Nanobody variants against a DUF1896 domain-containing protein

The target is a DUF1896 domain-containing protein, or one domain of it, with this sequence: MKSTEKKELSHFRLKLETYLNEHFPEMSGNNPFITARSDEALTAYCDAVAQGFSHPEAESMASEVLYQGLHFSRYDTLVSVLEREFEQELPSPLPERLAPILLKNKAIQSVFAKYDLTDDFEASPEYEHLYTELTGTIVLLIESNHLPTIGGGNDTV

The site of interest combines helices and loops and mixes hydrophobic with charged side chains. The binder is a nanobody (VHH) that starts from this sequence: EVQLVESGGGLVQPGRSLTLSCAASGFTFSTSTMGWYRQAPGKQRELVAAIRRRSSFNADSVKGRFTISRDNAKNSIYLQMNSLRPEDTALYYCAKVDFSAALYLVFTLKKYWGQGTQVTVSS

Structure prediction before any mutation:
């Protein structure tokens, strides 16, 4: 690998790692995925330059490859639900801390699994159905005492 | 003191409708999470429907048949029960659900219950 290509690969890798840490924290330690996707973005960049595109154009084309399938974030969606629907109970930074736990929850996973979460899903009318189902599932998890608690969630008459 | 008083239960034929009411007092009603639970003989108490602010949620067993609603001016929640079935026979409870988060997702969860209202669905 040429020294220039090593520099460009490091660039795409850093961009992807930064993006995953912010929007896909469940994937941030997935080095096989990060390596493979960064290589694909480098290939797209080099191919664009070889075809005569400018470096800004090649960068844009490589970024499109780099972020393919990463425009809808389940993590961001859960944070949004927690921030907006549970604002009084979950002040910052609790939504960001609870969302990763919810991503591993089977009921939450089952809600997401009903939908085809494409890169343009947030613009679809089905997004509001997902949002409402996530809110309701979180309420049910709280009321059934299936979230981590210390106080025990005891009944009082 | 939290007080929840359910009403509207009774004996009804399958396929008919009932509306349950719960009058609440002793707390800030408009921001509370409220729910309807039911307990059939020999079974555990189960969530039927919940309402938080303007969002409402139903258990799968009653989807499309039951609707929870809230009237903040009357400090009341309601359960509209349509297309009633014998398996809906139970003691129905109004509940107030409190939770708070402190110290790295340490949650305190507390439920307050009414006395219940009996719904019996039979021919």
């Amino acid at each position: 690998m040429k020294s220039t290509e090593k520099k460009e690969l490091s660039h795409f890798r850093l961009k992807l790692e930064t993006y995953l840490n912010e929007h896909f924290p469940e994937m941030s330690g997935n080095n096989p995925f990060i390596t493979a996707r960064s290589d694909e973005a480098l290939t797209a960049y080099c191919d664009a330059v070889a075809q005569g595109f400018s470096h800004p154009e090649a960068e844009s084309m490589a970024s499109e490859v780099l972020y393919q399938g990463l425009h809808f974030s389940r993590y961001d969606t859960l944070v949004s639900v927690l921030e907006r629907e549970f604002e009084q109970e979950l002040p910052s930074p609790l939504p960001e801390r609870l969302a990763p736990i919810l991503l591993k929850n089977k009921a939450i996973q089952s809600v997401f699994a009903k939908y085809d979460l494409t890169d343009d899903f947030e613009a679809s009318p089905e997004y509001e159905h997902l949002y409402t189902e996530l809110t309701g599932t979180i309420v049910l998890l709280i009321e059934s005492n299936h979230l981590p608690t210390i106080g025990g969630g005891n009944d009082t008459v | 003191e939290v007080q929840l008083v359910e009403s509207g239960g009774g004996l009804v034929q399958p396929g008919r409708s009932l509306t349950l009411s719960c009058a609440a007092s002793g707390f800030t009603f408009s921001t509370s999470t409220m729910g309807w639970y039911r307990q059939a003989p020999g079974k555990q108490r189960e969530l039927v429907a919940a309402i938080r602010r303007r969002s409402s949620f139903n258990a799968d067993s009653v989807k499309g048949r039951f609707t929870i609603s809230r009237d903040n001016a009357k400090n009341s929640i309601y359960l509209q029960m349509n297309s009633l079935r014998p398996e809906d026979t139970a003691l129905y409870y109004c509940a107030k659900v409190d939770f708070s988060a402190a110290l790295y997702l340490v949650f305190t969860l507390k439920k307050y219950w009414g006395q219940g209202t009996q719904v019996t669905v039979s021919s």

On the target, the site takes in residues from Arg84 to Ile101 and from Thr132 to Ile150. Numbering runs sequentially along each chain and follows no antibody scheme. All structures are computed, and every verdict on binding is a prediction from a modelled interface, not a measurement. Each round makes one or more replacements in the template, the best nanobody so far.

1. Problem: The starting design has no reliable placement on the target, so the contacts of its residues are unknown. What does p.Leu105Gly, which removes a side chain from CDR3, do to predicted binding? Solution: The modelled interaction stays about the same, and the template is kept. The variant cannot be placed reliably either, so the tie says little about what leucine might offer in a settled interface.

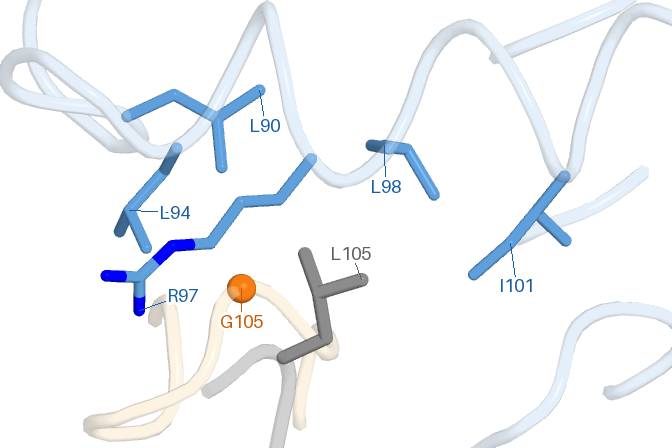
The replacement p.Leu105Gly is shown with the old residue in gray, the new one in orange, and target Leu90, Leu94, Arg97, Leu98 and Ile101 in blue. In every panel, a dashed line is a polar contact in that particular model; only those that persist from model to model count as bonds in the text.

2. Problem: Three CDR3 residues with no known partners change together in p.Phe99Leu, p.Tyr104Ser and p.Leu109Asp. How does the variant compare with the template? Solution: It is a poorer predicted binder and is set aside. Its position on the target is uncertain. Losing two aromatic rings and trading a leucine for a charge may leave the loop too little hydrophobic surface, but no single replacement can be blamed.

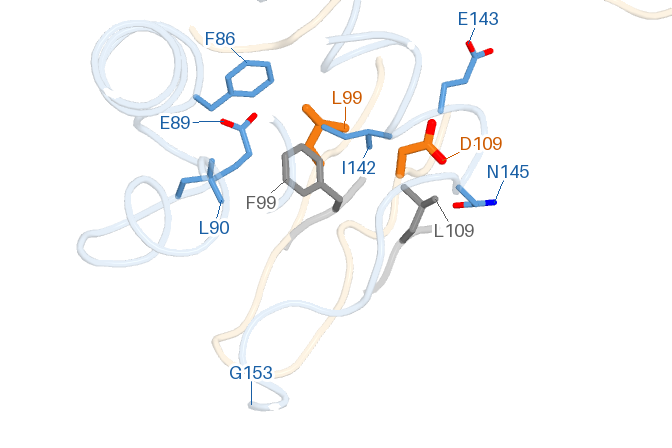
The replacements p.Phe99Leu and p.Leu109Asp appear with target residues including Phe86, Glu89, Leu90, Ile142 and Glu143.

3. Problem: In CDR2, p.Arg53Tyr exchanges a positive side chain, whose contacts are undefined, for a neutral aromatic one. Does the prediction move? Solution: The variant is about as good a predicted binder as the template, which stays. Neither has a dependable binding geometry, so contacts cannot explain the result.

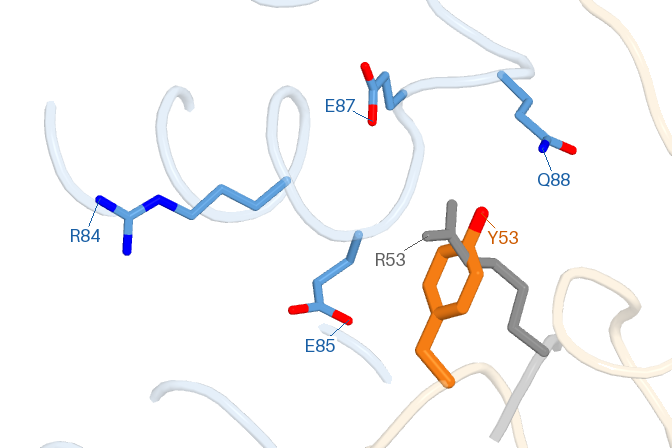
Target Arg84, Glu85, Glu87 and Gln88 are drawn around p.Arg53Tyr.

4. Problem: Thr31 in CDR1 has no assignable partner. What follows from p.Thr31His, which installs a larger polar ring? Solution: The modelled interaction is essentially unchanged, and threonine is retained. His31 makes no consistent contact with the target, which may be why the ring adds nothing.

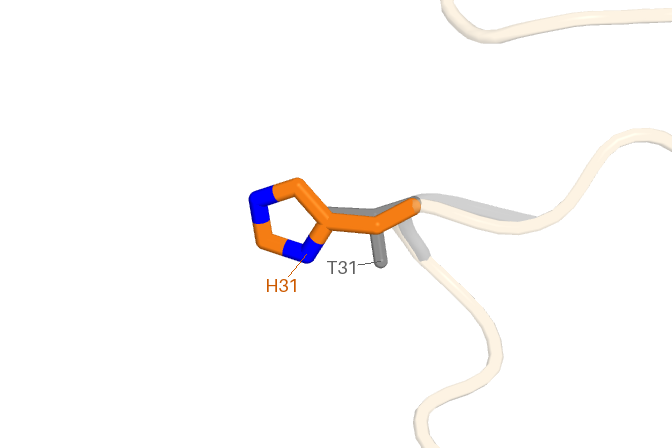
For p.Thr31His, the old binder is laid onto the new pose, with no target residue near enough to draw.

5. Problem: This round combines p.Arg52Asn and p.Phe57Thr in CDR2 with p.Lys110Leu in CDR3, all at positions without established contacts. What is the effect of removing two positive charges and a ring? Solution: The modelled interaction gets weaker, so none of the three is carried forward. No trustworthy complex emerges, and the individual effects cannot be separated.

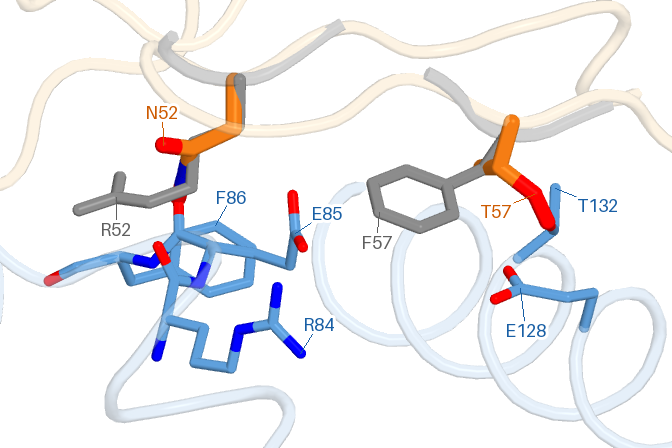
With the old binder laid onto the new pose, p.Arg52Asn and p.Phe57Thr are shown beside target Arg84, Glu85, Phe86, Glu128 and Thr132.

6. Problem: The replacement p.Thr31Ala takes the hydroxyl and the branching from CDR1 residue 31, whose partners in the template are unknown. Does that matter? Solution: Predicted binding holds roughly level, and the template stands. The placement remains unsettled, and nothing suggests that this template depends on the hydroxyl.

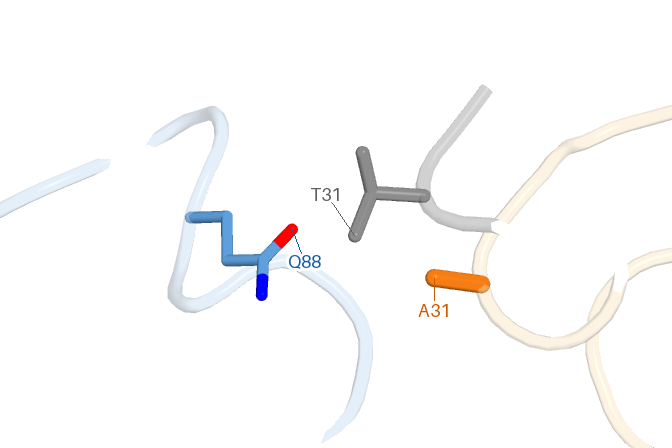
The replacement p.Thr31Ala is drawn with target Gln88.

7. Problem: CDR3 receives p.Leu105Gly, p.Phe107Leu and p.Lys111Tyr, again with no dependable contacts for the old residues. How does this combination fare? Solution: The result is a poorer predicted binder, which is dropped. It has no clear docking position. Since p.Leu105Gly alone is about neutral, the loss probably involves one or both of the other replacements, or their combination with a more flexible loop.

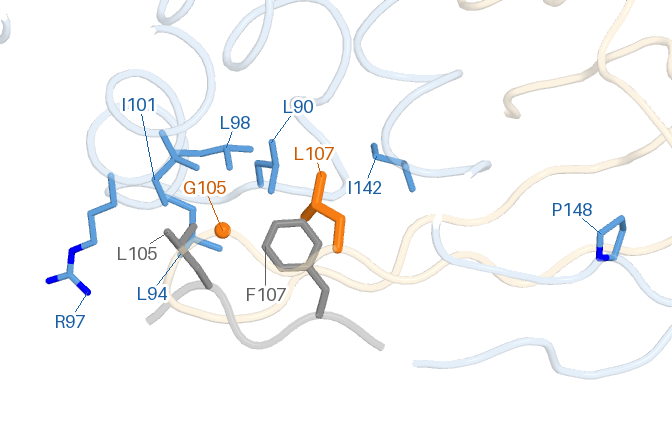
The replacements p.Phe107Leu and p.Leu105Gly appear among target residues including Leu90, Leu94, Leu98, Ile101 and Ile142.

8. Problem: With p.Thr31Tyr, a large aromatic side chain takes the place of the CDR1 threonine, whose contacts are still unresolved. What happens? Solution: The modelled interaction is neither clearly stronger nor weaker, and Thr31 remains. The complex is still uncertain. Histidine, alanine and tyrosine all give a similar result, suggesting that size here matters little in this template.

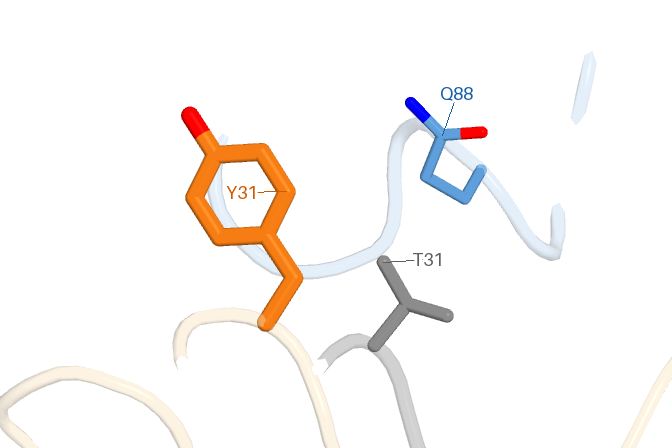
Target Gln88 is shown beside p.Thr31Tyr.

9. Problem: Phe99 in CDR3 has no defined partners. What does p.Phe99Ile do by swapping its ring for a branched aliphatic group? Solution: It gives a comparable predicted binder, and the template keeps phenylalanine. Isoleucine may preserve enough hydrophobic character, though there is no reliable structure to confirm this.

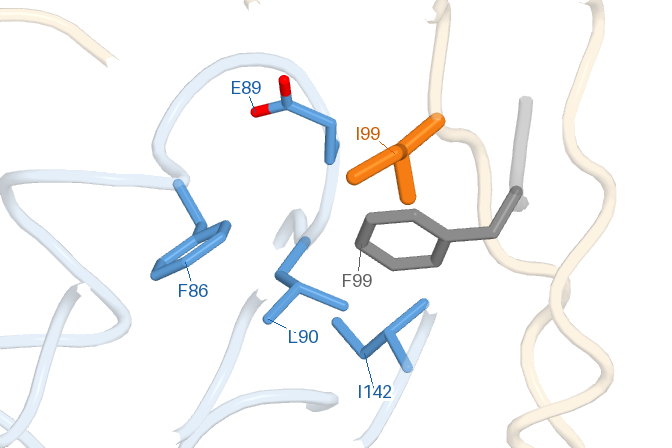
The replacement p.Phe99Ile is shown with target Phe86, Glu89, Leu90 and Ile142.

10. Problem: The same CDR3 phenylalanine, with its contacts still unknown, undergoes p.Phe99Leu alone. How does leucine do? Solution: The modelled interaction gets weaker, and Phe99 stays. No contacts can be assigned. Leucine and isoleucine are similar in size and hydrophobicity, so their different outcomes hint that shape matters. This replacement may also account for some of the loss in round 2.

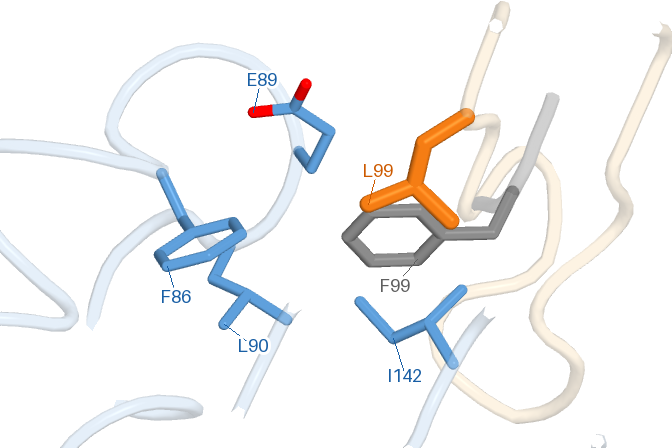
Target Phe86, Glu89, Leu90 and Ile142 are drawn around p.Phe99Leu.

11. Problem: In CDR2, p.Arg52His puts a compact, mostly neutral ring in place of a long cation with no established partner. What is the outcome? Solution: The variant is a better predicted binder and becomes the template. The nanobody now has a defined placement, in which His52 hydrogen-bonds to the backbone of target Glu85 and rests against target Phe86 and Val139. Histidine probably suits this spot because it offers a polar bond and a flat face for hydrophobic neighbours within a short reach.

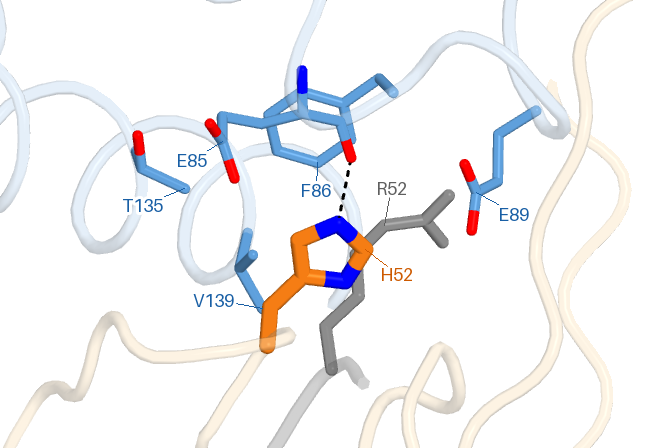
The replacement p.Arg52His appears with target Glu85, Phe86, Glu89, Thr135 and Val139.

12. Problem: In the His52 template, CDR2 residue Phe57 lies against Gly136 and Leu140 on a target helix. What comes of shrinking it with p.Phe57Ser? Solution: The modelled interaction gets stronger, and Ser57 is carried forward. Serine touches the same two residues. Elsewhere, binder Leu47 gains contact with target Leu140 and Ser144, and binder Ala50 with target Val139, while binder Tyr37 loses its packing against target Glu143. A small side chain plausibly lets this face of the nanobody settle more comfortably on the helix.

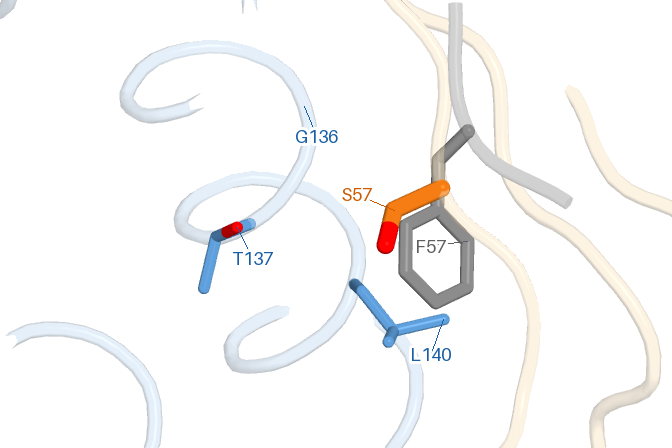
Target Gly136, Thr137 and Leu140 are shown with p.Phe57Ser.

13. Problem: Phe107 in CDR3 sits among target Leu90, Ile142 and Leu147. What does the added hydroxyl of p.Phe107Tyr do? Solution: It makes a poorer predicted binder, so phenylalanine is kept. Tyr107 still touches target Leu147, now meets Pro148 and Thr149, and hydrogen-bonds to the Pro148 backbone, but it leaves Leu90 and Ile142. Binder Phe99 shifts from target Phe86 to Leu90 and Leu147, and binder Tyr37 gains a bond to the backbone of target Glu143. The hydroxyl seems to draw the ring out of its hydrophobic seat, at a cost the new bonds do not repay.

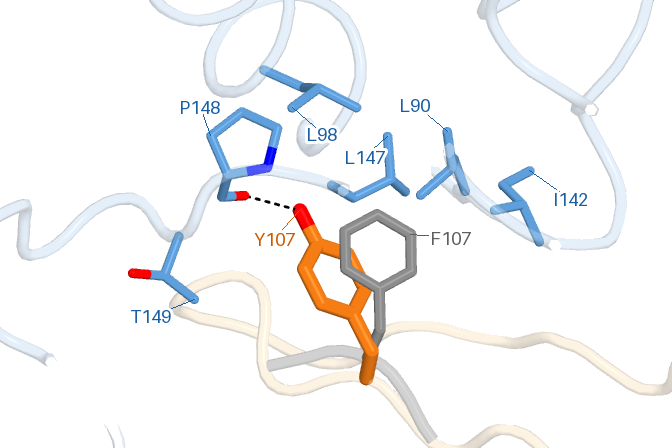
The replacement p.Phe107Tyr is drawn with target Leu90, Leu98, Ile142, Leu147, Pro148 and Thr149.

14. Problem: His52 in CDR2 bonds to the backbone of target Glu85 and touches Glu85, Phe86 and Val139. With Ser57 now in the binder, how does p.His52Arg fare? Solution: The modelled interaction gets weaker, and histidine stays. Arg52 keeps the backbone bond and the contacts with Phe86 and Val139, and adds a salt bridge to target Glu89. Binder Arg54 also pairs with target Glu128, and binder Leu109 and Trp113 reach target Glu143 and Val157, respectively. However, residue 52 no longer packs against Glu85, and binder Ala50 leaves Val139. The compact ring's fit may be worth more than salt bridges, which must compete with water.

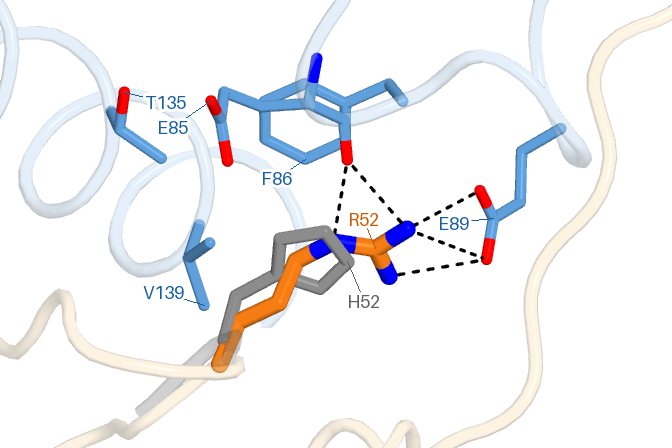
Target Glu85, Phe86, Glu89, Thr135 and Val139 appear around p.His52Arg.

15. Problem: Ser55 in CDR2 contacts target Thr132 and Thr135. In CDR3, Val97 contacts target Glu143 and Ala102 only grazes target Leu94. What do p.Ser55Thr, p.Val97Ile and p.Ala102Ser do together? Solution: They yield a better predicted binder, and all three enter the template. Thr55 and Ser102 keep their predecessors' contacts, while Ile97 merely brushes Glu143. That glutamate now packs against binder Tyr37 and Leu109 and forms a salt bridge with binder Lys111, although the contacts gained in round 12 disappear. A better arrangement around Glu143 may explain the gain, but no one replacement can take the credit.

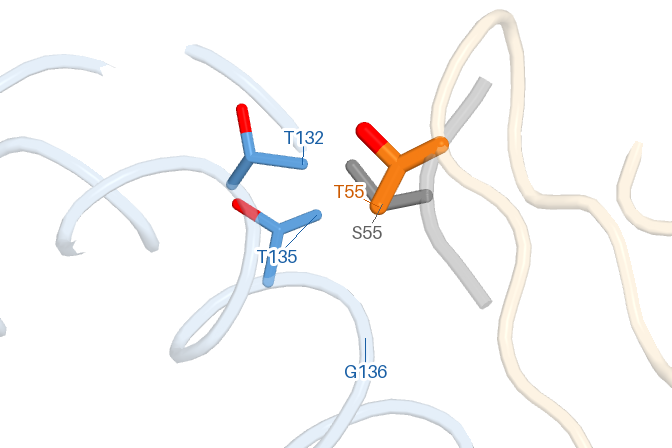
The replacement p.Ser55Thr is shown with target Thr132, Thr135 and Gly136.

16. Problem: Arg53 in CDR2 bonds to the backbones of target Arg84 and Glu85, lies against Glu85 and forms a salt bridge with Glu89. In CDR3, Phe99 touches target Phe86, Glu89 and Ile142, and Tyr104 shares a backbone-to-backbone hydrogen bond with target Ile150. What follows from p.Arg53Asn, p.Phe99His and p.Tyr104Trp? Solution: The modelled interaction gets far weaker, and the template is unchanged. The variant can no longer be placed with confidence. Asparagine lacks arginine's reach and charge, histidine brings polarity to a largely hydrophobic patch, and tryptophan adds bulk. Any of these could contribute.

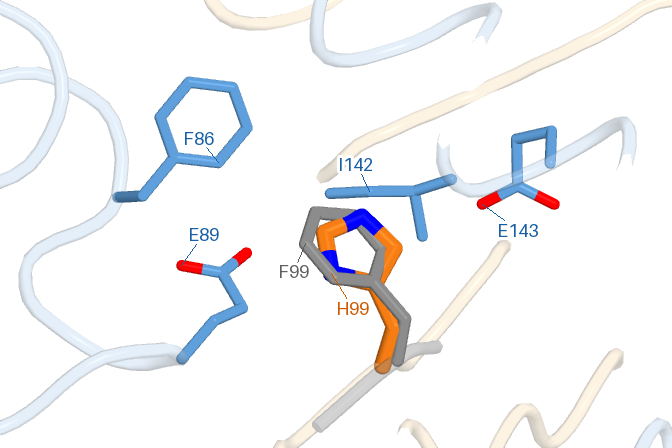
Target Phe86, Glu89, Ile142 and Glu143 are drawn with p.Phe99His.

17. Problem: Ala101 in CDR3 makes only glancing contact with target Glu89, Leu90 and Leu94. What is the effect of p.Ala101Pro? Solution: A poorer predicted binder results, and alanine is retained. Pro101 packs more fully against all three, but binder Leu103 loses contact with target Pro93. Proline restricts the backbone and removes an amide hydrogen, so it may improve local packing at the expense of the loop's overall shape.

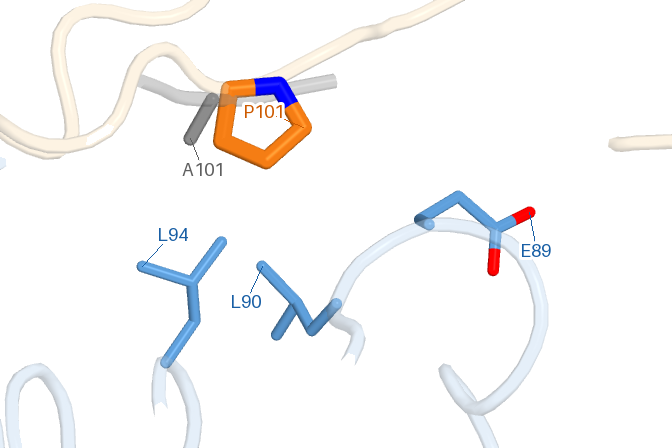
The replacement p.Ala101Pro appears with target Glu89, Leu90 and Leu94.

The best design of the series is the template from round 15, carrying p.Arg52His, p.Ser55Thr, p.Phe57Ser, p.Val97Ile and p.Ala102Ser. It is a far better predicted binder than the start, and its interface is modelled with confidence. Its sequence is: EVQLVESGGGLVQPGRSLTLSCAASGFTFSTSTMGWYRQAPGKQRELVAAIHRRTSSNADSVKGRFTISRDNAKNSIYLQMNSLRPEDTALYYCAKIDFSASLYLVFTLKKYWGQGTQVTVSS

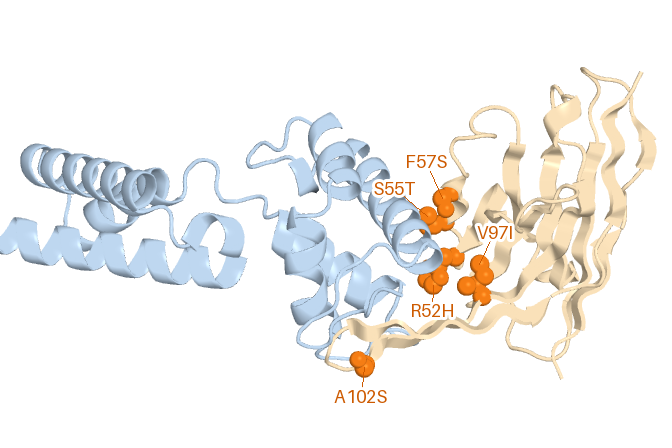
The whole final complex shows the target in pale blue and the binder in pale orange, with side chains that differ from the start as orange spheres.

In CDR2, the predictions favor a compact fit: histidine at 52, against target Phe86 and Val139 and bonded to the Glu85 backbone, and a small serine at 57, over target Gly136 and Leu140. Thr55 rests on target Thr132 and Thr135. Arg53 supplies hydrogen bonds and a countercharge for target Glu89, though it is never tested alone in a well-placed template.

In CDR3, the favored design presents hydrophobic side chains: Phe99 to target Phe86 and Ile142, Phe107 to target Leu90, Ile142 and Leu147, Leu103 to target Pro93, Leu105 to target Leu98, Ile101 and Ile150, and Leu109 to target Ile142. Polar contacts complete the interface, with the backbone of binder Tyr104 bonded to target Ile150, and binder Lys111 and framework Tyr37 engaging target Glu143. Thr31 in CDR1 bonds to target Gln88, although that position tolerates varied side chains in the starting design.

The predictions disfavor arginine at binder position 52, phenylalanine at 57, leucine at 99, proline at 101 and tyrosine at 107, and strongly disfavor Asn53, His99 and Trp104 in combination. Overall, they favor preserving the hydrophobic packing over adding a hydrogen bond or salt bridge that disturbs it.